# Designing a minibinder against ribosomal protein uS15

Target, bacterial small ribosomal subunit protein uS15: MSITAERKAEVIKDNARDKGDTGSPEVQVAILTDRINTLTEHFKTHRKDNHSRRGLLMMVNKRRSLLDYLRKKDEGRYQALIAKLGLRK

Starting binder, 89 residues: DILEILERILKIVSNIPDGEDIRKQIRKLINDFRNGDLKDPAAQQRYEDLIQRLIDLVLGKDIGLDEQEELAKLIQELYDAYEAAINSQ

The two are predicted to dock like this:
Amino acid sequence: MSITAERKAEVIKDNARDKGDTGSPEVQVAILTDRINTLTEHFKTHRKDNHSRRGLLMMVNKRRSLLDYLRKKDEGRYQALIAKLGLRK
Amino acid sequence: DILEILERILKIVSNIPDGEDIRKQIRKLINDFRNGDLKDPAAQQRYEDLIQRLIDLVLGKDIGLDEQEELAKLIQELYDAYEAAINSQ
Repeated sequence: MSITAERKAEVIKDNARDKGDTGSPEVQVAILTDRINTLTEHFKTHRKDNHSRRGLLMMVNKRRSLLDYLRKKDEGRYQALIAKLGLRK
Repeated sequence: DILEILERILKIVSNIPDGEDIRKQIRKLINDFRNGDLKDPAAQQRYEDLIQRLIDLVLGKDIGLDEQEELAKLIQELYDAYEAAINSQ
């Protein structure tokens, strides 16, 4: 399931580090997290959609790569992002 | 190897609250694979049910971020290994 342009712009706005930031790790992780959550809701009514399930796993893998990069580059930004998005218990 | 992947997943879920059901599901699937029953419809349904339960766990709050990301990687490995095994029969 694709994220709408309006939803994507909202996620970018909420997570941008400055004006015009559309590509930082924070923005990319936030977009991926929103898409992952949307697909999880999709699976509640479409349990045998293996194509979308494979897409979900690819997005989770990409999100992990971006988070690993951010953690190594700037631990403080990493911790702030995961707290904001609810990615830790 | 599918069995190795399932054992690693079992280790991750061993410490979660209310995890007995998912551990039982994993053990049943391990038995299915040991018996060579990859194309049995009941075994395939158990596989699909387990995948959905693991995705729900990845997106829940019962495990930490490191375990969530490791589990997502293992689910992708499991999906790939299962598809390869099915196609080789």

The target site was mostly helical, with hydrophobic residues (Phe43, Leu56, Leu57, Val60) set among many basic ones (Arg47, Lys48, Arg53, Arg54, Arg64, Arg88). Each round made replacements in the incumbent, the best design up to that point. Binding was never measured, and all structures and outcomes here were computational predictions.

## Round 1

Gln76→Tyr and Tyr79→Asp were made in binder helix 4. The starting design could not be placed reliably on the target, so the old contacts were unknown. Predicted binding was unchanged. The variant also lacked a reliable placement, and the starting design remained the incumbent.

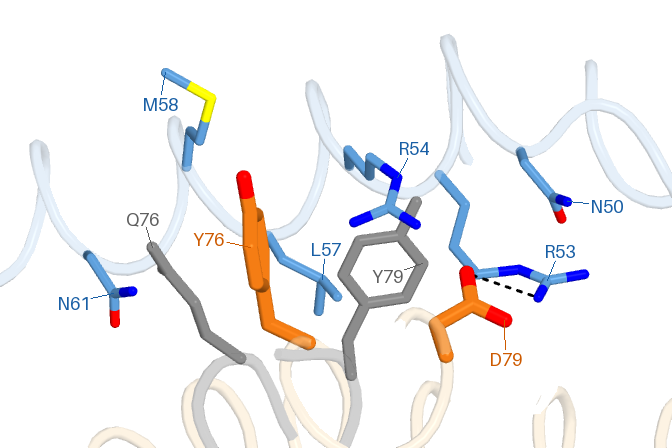
Gln76→Tyr and Tyr79→Asp, with old side chains in gray, new ones in orange, and target residues including Arg53, Arg54 and Leu57 in blue. Throughout, dashed lines are the polar contacts of just the one model drawn; the text counts only contacts that most of the models share.

## Round 2

Gln45→Glu added a negative charge to binder helix 3, again with no known prior contacts. It brought neither a predicted gain nor a loss and was dropped. One extra acid here did not settle the binder on this basic surface.

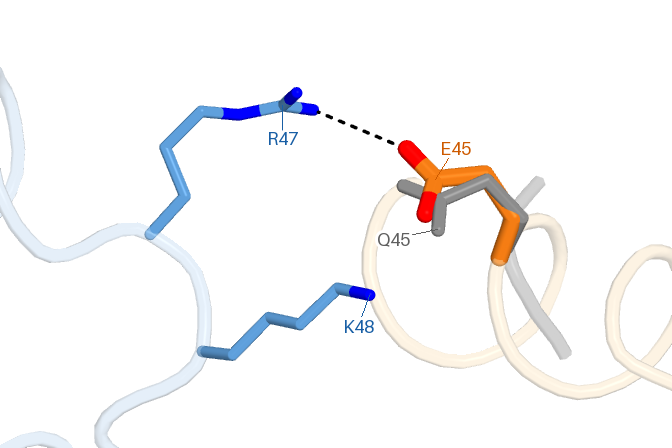
Gln45→Glu with target Arg47 and Lys48.

## Round 3

Gln52→Asn shortened an amide in binder helix 3, and Tyr79→Met exchanged a ring for a flexible chain in helix 4. Neither old residue had known contacts. Predicted affinity rose sharply, and the variant became the incumbent.

The binder now had a defined position. Its Asn52 lay against target Arg47, hydrogen bonding to that residue's backbone and to target Arg53. Binder Met79 nestled against target Asn50, Arg53 and Arg54, plausibly because methionine can conform to the hydrocarbon stems of arginines. The two contributions could not be separated.

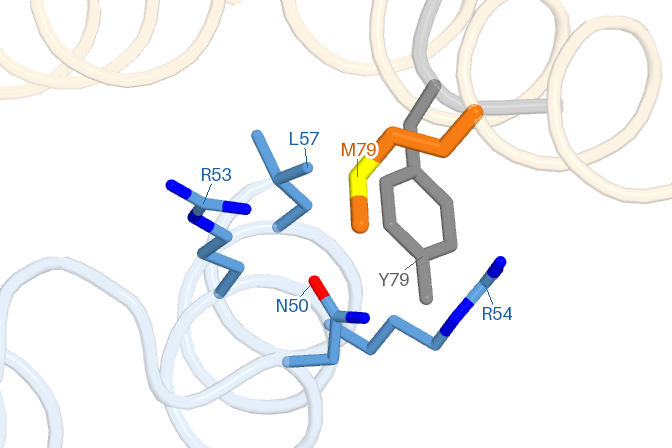
Tyr79→Met with target Asn50, Arg53, Arg54 and Leu57.

## Round 4

Ile63→Glu, Ala72→Ser and Met79→Ala were combined. Binder Ile63 had grazed target Arg88, and binder Ala72 had grazed target Leu57, Val60 and Asn61, while the methionine held the contacts just described. A large predicted loss ruled the variant out. It no longer had a dependable placement, perhaps because alanine could not fill the methionine's space, although the two polar replacements may have contributed.

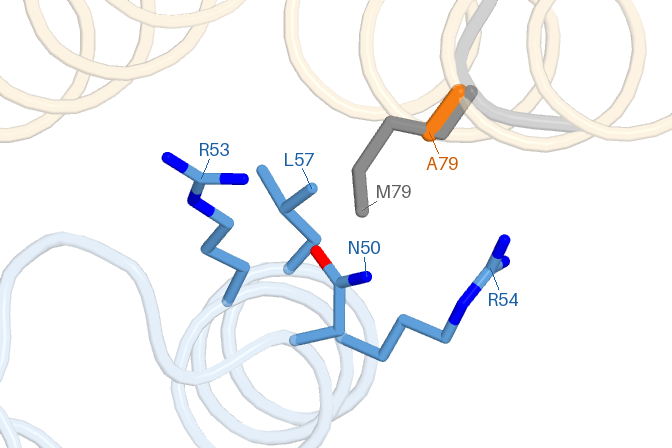
Met79→Ala, overlaid on the earlier design's pose, with target Asn50, Arg53, Arg54 and Leu57.

## Round 5

Asp56→Asn, Asp62→Ser and Glu83→Gln neutralized three binder acids. The first had formed a salt bridge with target Arg47, the second had brushed target Arg88, and the third had bridged to target Arg54. Predicted binding was reduced, and the incumbent stayed.

Both bridges disappeared, as did packing between binder Ile55 and target Phe43. A new backbone hydrogen bond from binder Ser62 to target Arg88 apparently did not compensate.

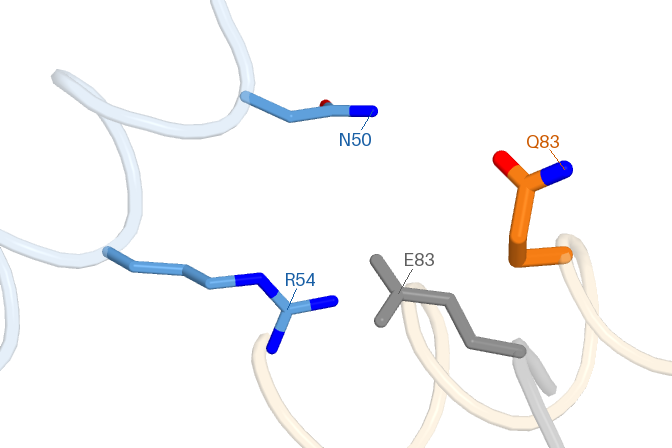
Glu83→Gln with target Asn50 and Arg54.

## Round 6

Glu48→Met and Glu83→Lys replaced the binder's salt-bridge partners for target Arg53 and Arg54, respectively. Predicted affinity fell steeply, and neither was kept. No trustworthy arrangement remained. Lysine facing an arginine would be expected to repel it, though losing either acid could also have mattered.

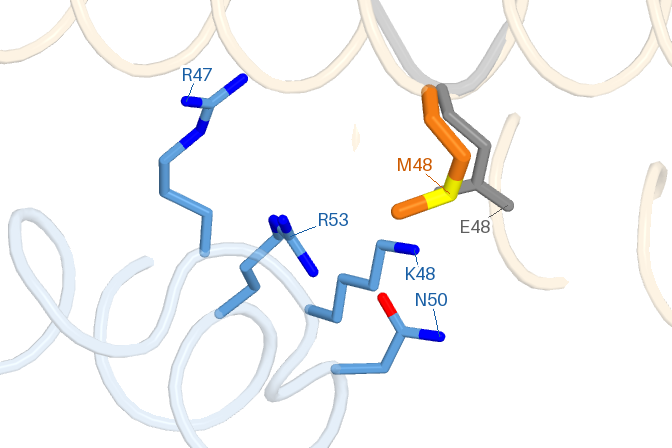
Glu48→Met with target Arg47, Lys48, Asn50 and Arg53.

## Round 7

The binder received Ile55→Thr, Leu59→Ala and Asp66→Phe. The isoleucine had rested against target Phe43, Arg53 and Leu57, the leucine against target Thr40 and Leu56, and the aspartate had paired with target Arg64. Predicted binding was about the same, so the incumbent was retained.

Binder Thr55 hydrogen bonded to target Arg53, the alanine still met target Thr40, and the phenylalanine leaned on target Arg64. Binder Glu48 lost its salt bridge, but new contacts elsewhere, including hydrogen bonds to target Arg63 and Arg88, may have balanced the losses.

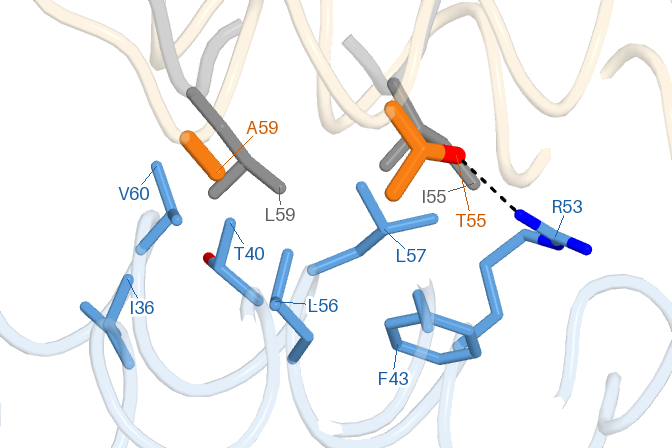
Ile55→Thr and Leu59→Ala with target Thr40, Phe43, Arg53, Leu56 and Leu57.

## Round 8

Lys61→Pro altered a binder loop residue whose backbone had hydrogen bonded to target Arg88. Predicted affinity held level, and the replacement was not adopted. Proline made only glancing contact with that arginine, suggesting that the bond was dispensable in this design.

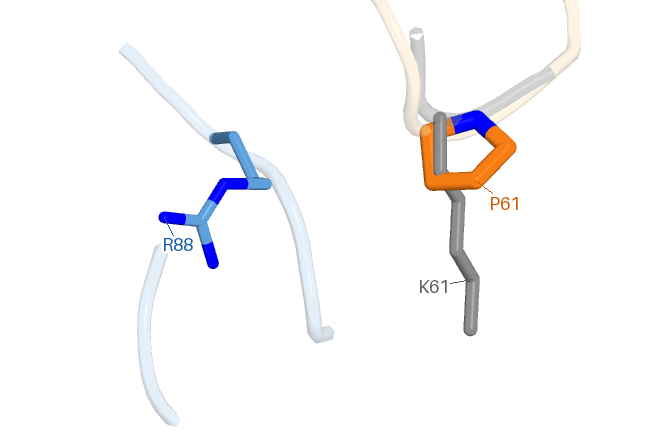
Lys61→Pro with target Arg88.

## Round 9

Lys11→Glu reversed a charge in binder helix 1, at a position with no persistent target contact. This left predicted binding unchanged and the incumbent in place. The glutamate found no partner either, probably because it lay too far from the interface.

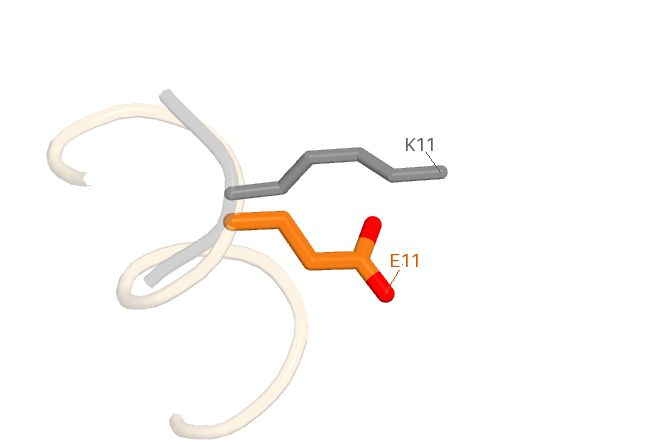
Lys11→Glu, with no target residue near enough to draw.

## Round 10

Lys61→Glu, Gln68→Glu and Asn87→Asp made the binder more negative. The lysine had its backbone bond to target Arg88, the glutamine skimmed target Arg63, and the asparagine had no regular partner. The set was predicted to strengthen binding and was carried forward.

Binder Glu61 kept the backbone bond and also lay along target Arg88, which gained another backbone bond from binder Ile63. Binder Glu68 lightly met target Val60, binder Val58 reached target Leu57, and binder Asp87 stayed unengaged. Salt bridges and a hydrogen bond to target Arg64 were lost. A better seated loop or broader charge complementarity could explain the gain, but no replacement was tested alone.

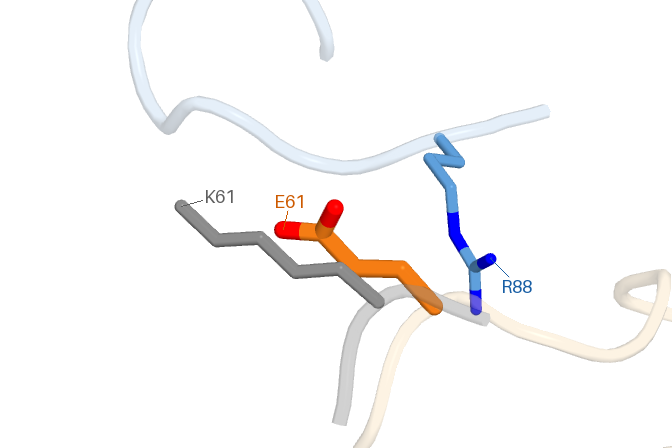
Lys61→Glu with target Arg88.

## Round 11

Glu48→Arg reversed the charge of a binder residue that had lain against target Lys48 and formed a salt bridge with target Arg53. The predicted loss was large, and glutamate was kept. The binder could no longer be positioned with confidence, most likely because a bulky cation now faced basic neighbors.

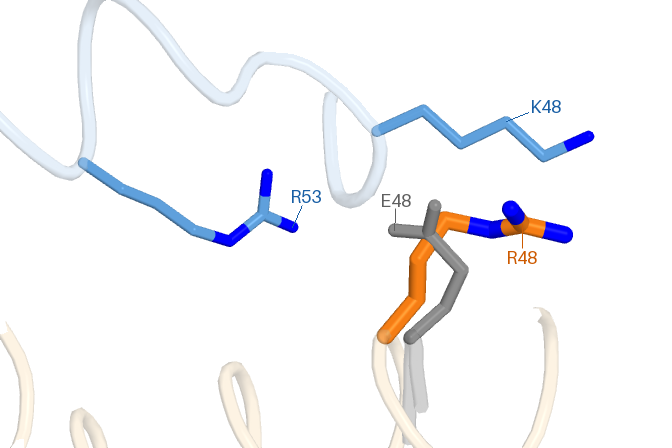
Glu48→Arg with target Lys48 and Arg53.

## Round 12

Ile55→Leu, Leu59→Ile and Asp80→Leu were tried together. In the incumbent, the isoleucine contacted target Phe43, Arg53 and Leu57, the leucine contacted target Leu56, and the aspartate bridged to target Arg54. Predicted binding was greatly reduced, and the set was discarded.

Binder Leu55 traded target Phe43 for Leu56, binder Ile59 met target Thr40 and Leu56, and binder Leu80 had no lasting contact. The loop's hold on target Arg88 loosened, while salt bridges formed to target Arg63 and Arg64. Either altered side-chain branching or the missing acid could have been responsible.

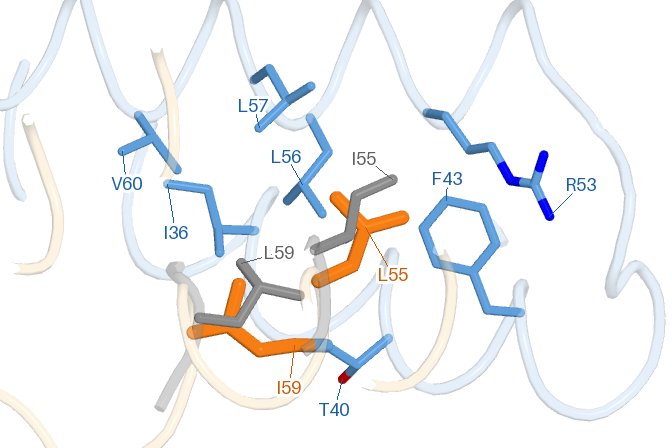
Ile55→Leu and Leu59→Ile with target Thr40, Phe43, Arg53, Leu56 and Leu57.

## Round 13

Gly64→Ala added a methyl group at a binder loop position with no consistent target contact. Predicted affinity rose, making this the new incumbent. The alanine only brushed target Arg88, and some packing on target Leu57 and Arg64 was lost, so contacts did not explain the gain. Alanine allows fewer backbone conformations than glycine and may have steadied the loop.

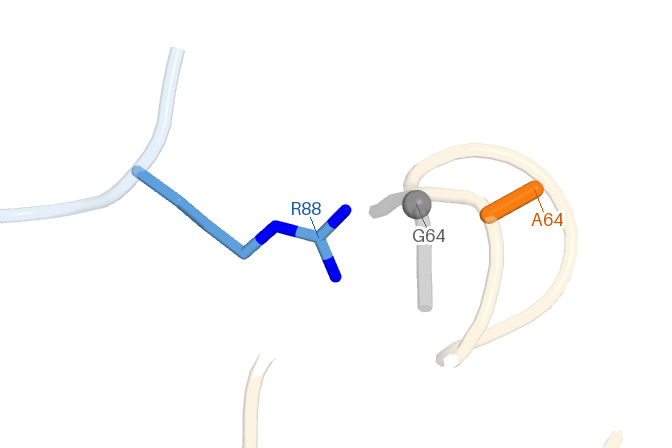
Gly64→Ala with target Arg88.

## Round 14

Glu48→Asn, Val58→Ala and Leu59→Gly shortened three side chains in binder helix 3. The glutamate had engaged target Lys48 and Arg53, the valine target Val60, and the leucine target Leu56. The combination was predicted to weaken binding severely and was set aside. No reliable complex emerged, possibly because a charge pair and hydrophobic packing were removed at once.

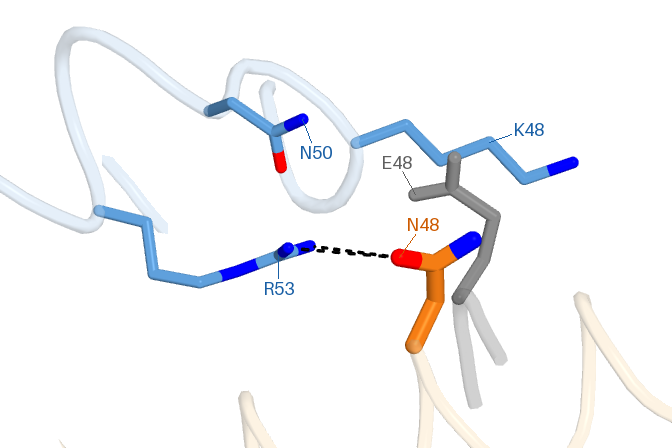
Glu48→Asn with target Lys48, Asn50 and Arg53.

## Round 15

Asp56→Val replaced the binder acid that paired with target Arg47. A large predicted loss followed, and aspartate stayed. Valine made no stable target contact, and binder Ile55 lost touch with target Leu57, despite new packing nearby on target Phe43 and Thr40. The missing salt bridge may have contributed, as may the shifted fit of the helix.

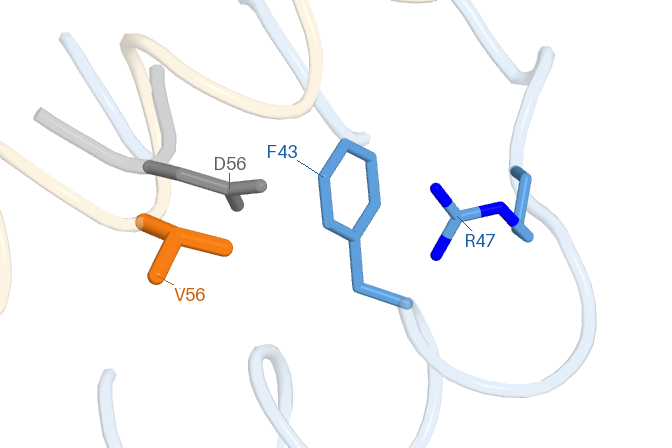
Asp56→Val with target Phe43 and Arg47.

## Round 16

Gly19→Asp changed a binder loop residue with no sustained target contact, and Leu59→Gly removed the side chain resting on target Leu56. Predicted affinity fell far below that of the incumbent, which was retained.

Binder Asp19 remained unengaged, binder Gly59 only skimmed target Ile36, Asn37 and Thr40, and binder Ile63 lost its bond to target Arg88. Alanine at binder position 59 had been tolerated in round 7, so glycine's tendency to destabilize helices was a plausible cause, though Gly19→Asp could not be excluded.

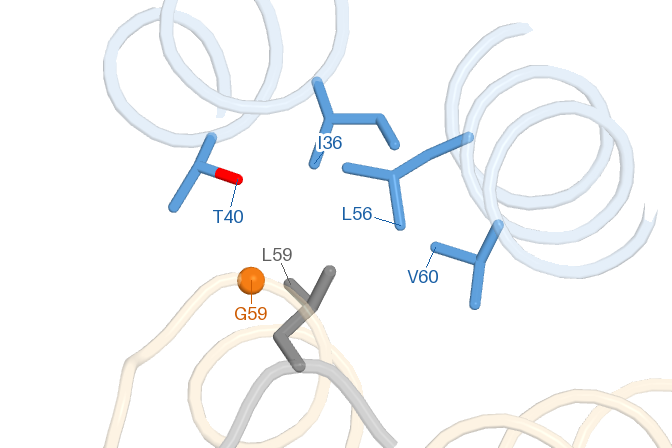
Leu59→Gly with target Ile36, Thr40, Leu56 and Val60.

## Round 17

Ile51→Ala trimmed a binder helix 3 residue that lay against target Arg53. Predicted binding was reduced, so isoleucine was kept. Alanine scarcely reached the arginine, suggesting that nonpolar bulk beside it was useful alongside its polar partners.

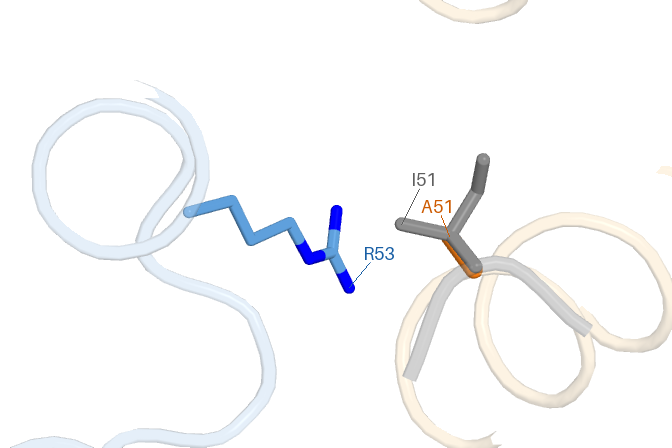
Ile51→Ala with target Arg53.

## Round 18

Val58→Ala and Glu68→Gln changed two binder residues that both contacted target Val60. The pair produced a large predicted loss and was rejected. Neither new residue held a contact, and binder Met79 parted from target Asn50. Uncovering target Val60 was a possible cause, but the replacements were not tested separately.

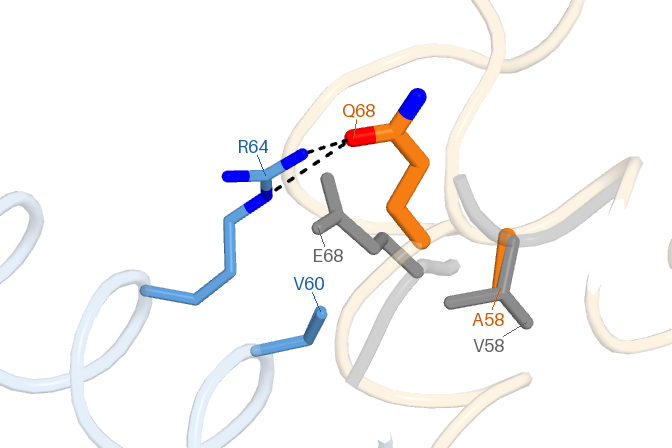
Glu68→Gln and Val58→Ala with target Val60 and Arg64.

## Round 19

Asp56→Glu lengthened the binder's salt-bridge partner for target Arg47 by one methylene. It was predicted to weaken binding greatly and was not kept.

The bridge survived, but binder Ile63 lost its backbone bond to target Arg88, and binder Asn52 moved against target Phe43, as it had in round 15. Charge alone was evidently insufficient, and aspartate's shorter reach may have seated the binder better.

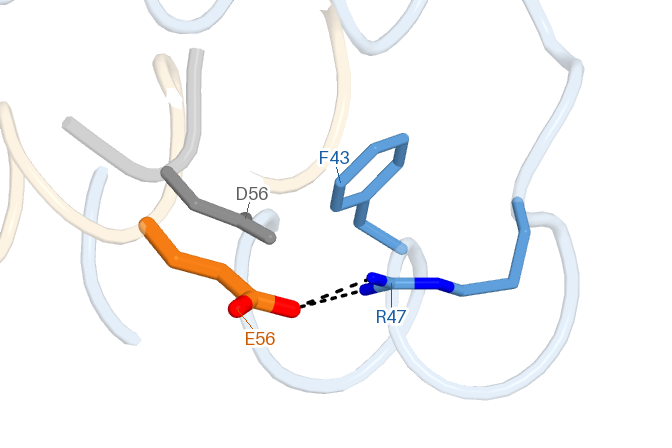
Asp56→Glu with target Phe43 and Arg47.

## The final design and what the target favors

The best design came from round 13 and showed a large predicted gain over the start, with a confidently modelled interface. It carried Gln52→Asn, Lys61→Glu, Gly64→Ala, Gln68→Glu, Tyr79→Met and Asn87→Asp.

Final sequence: DILEILERILKIVSNIPDGEDIRKQIRKLINDFRNGDLKDPAAQQRYEDLINRLIDLVLGEDIALDEEEELAKLIQELMDAYEAAIDSQ

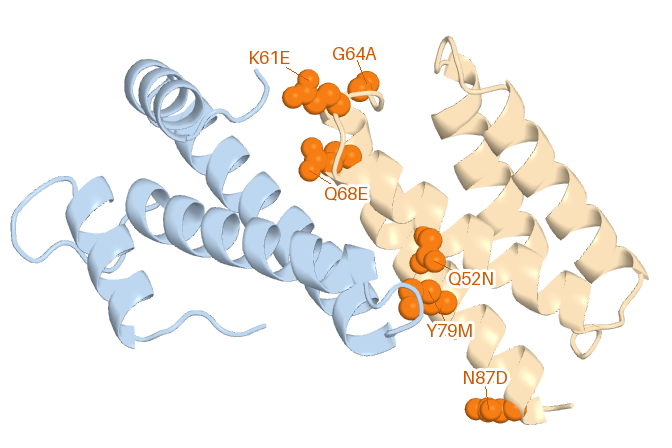
The final complex, with the target in pale blue, the binder in pale orange, and side chains that differ from the start as orange spheres.

The predictions favored an interface built on binder helices 3 and 4, with acids facing the target's arginines. Binder Glu48 paired with target Arg53, binder Asp56 with target Arg47, and binder Asp80 and Glu83 with target Arg54. A short hydrogen-bonding amide at binder position 52 and a flexible methionine at 79, introduced together, completed this region.

They also favored nonpolar packing: binder Ile51 against target Arg53, and binder Ile55, Val58, Leu59 and Ile75 over the patch of target Phe43, Leu56, Leu57 and Val60, helped by binder Glu68 and Gln76. In the binder's connecting loop, they preferred alanine to glycine at 64, with the Ile63 backbone bonded to target Arg88. Salt bridges to target Arg64 appeared dispensable.

The clearest things to avoid, each predicted from a single binder replacement, were arginine at 48, alanine at 51, and valine or even glutamate at 56. Combined replacements argued less directly against glycine at 59, alanine at 58 or 79, and removing the acids at 80 and 83.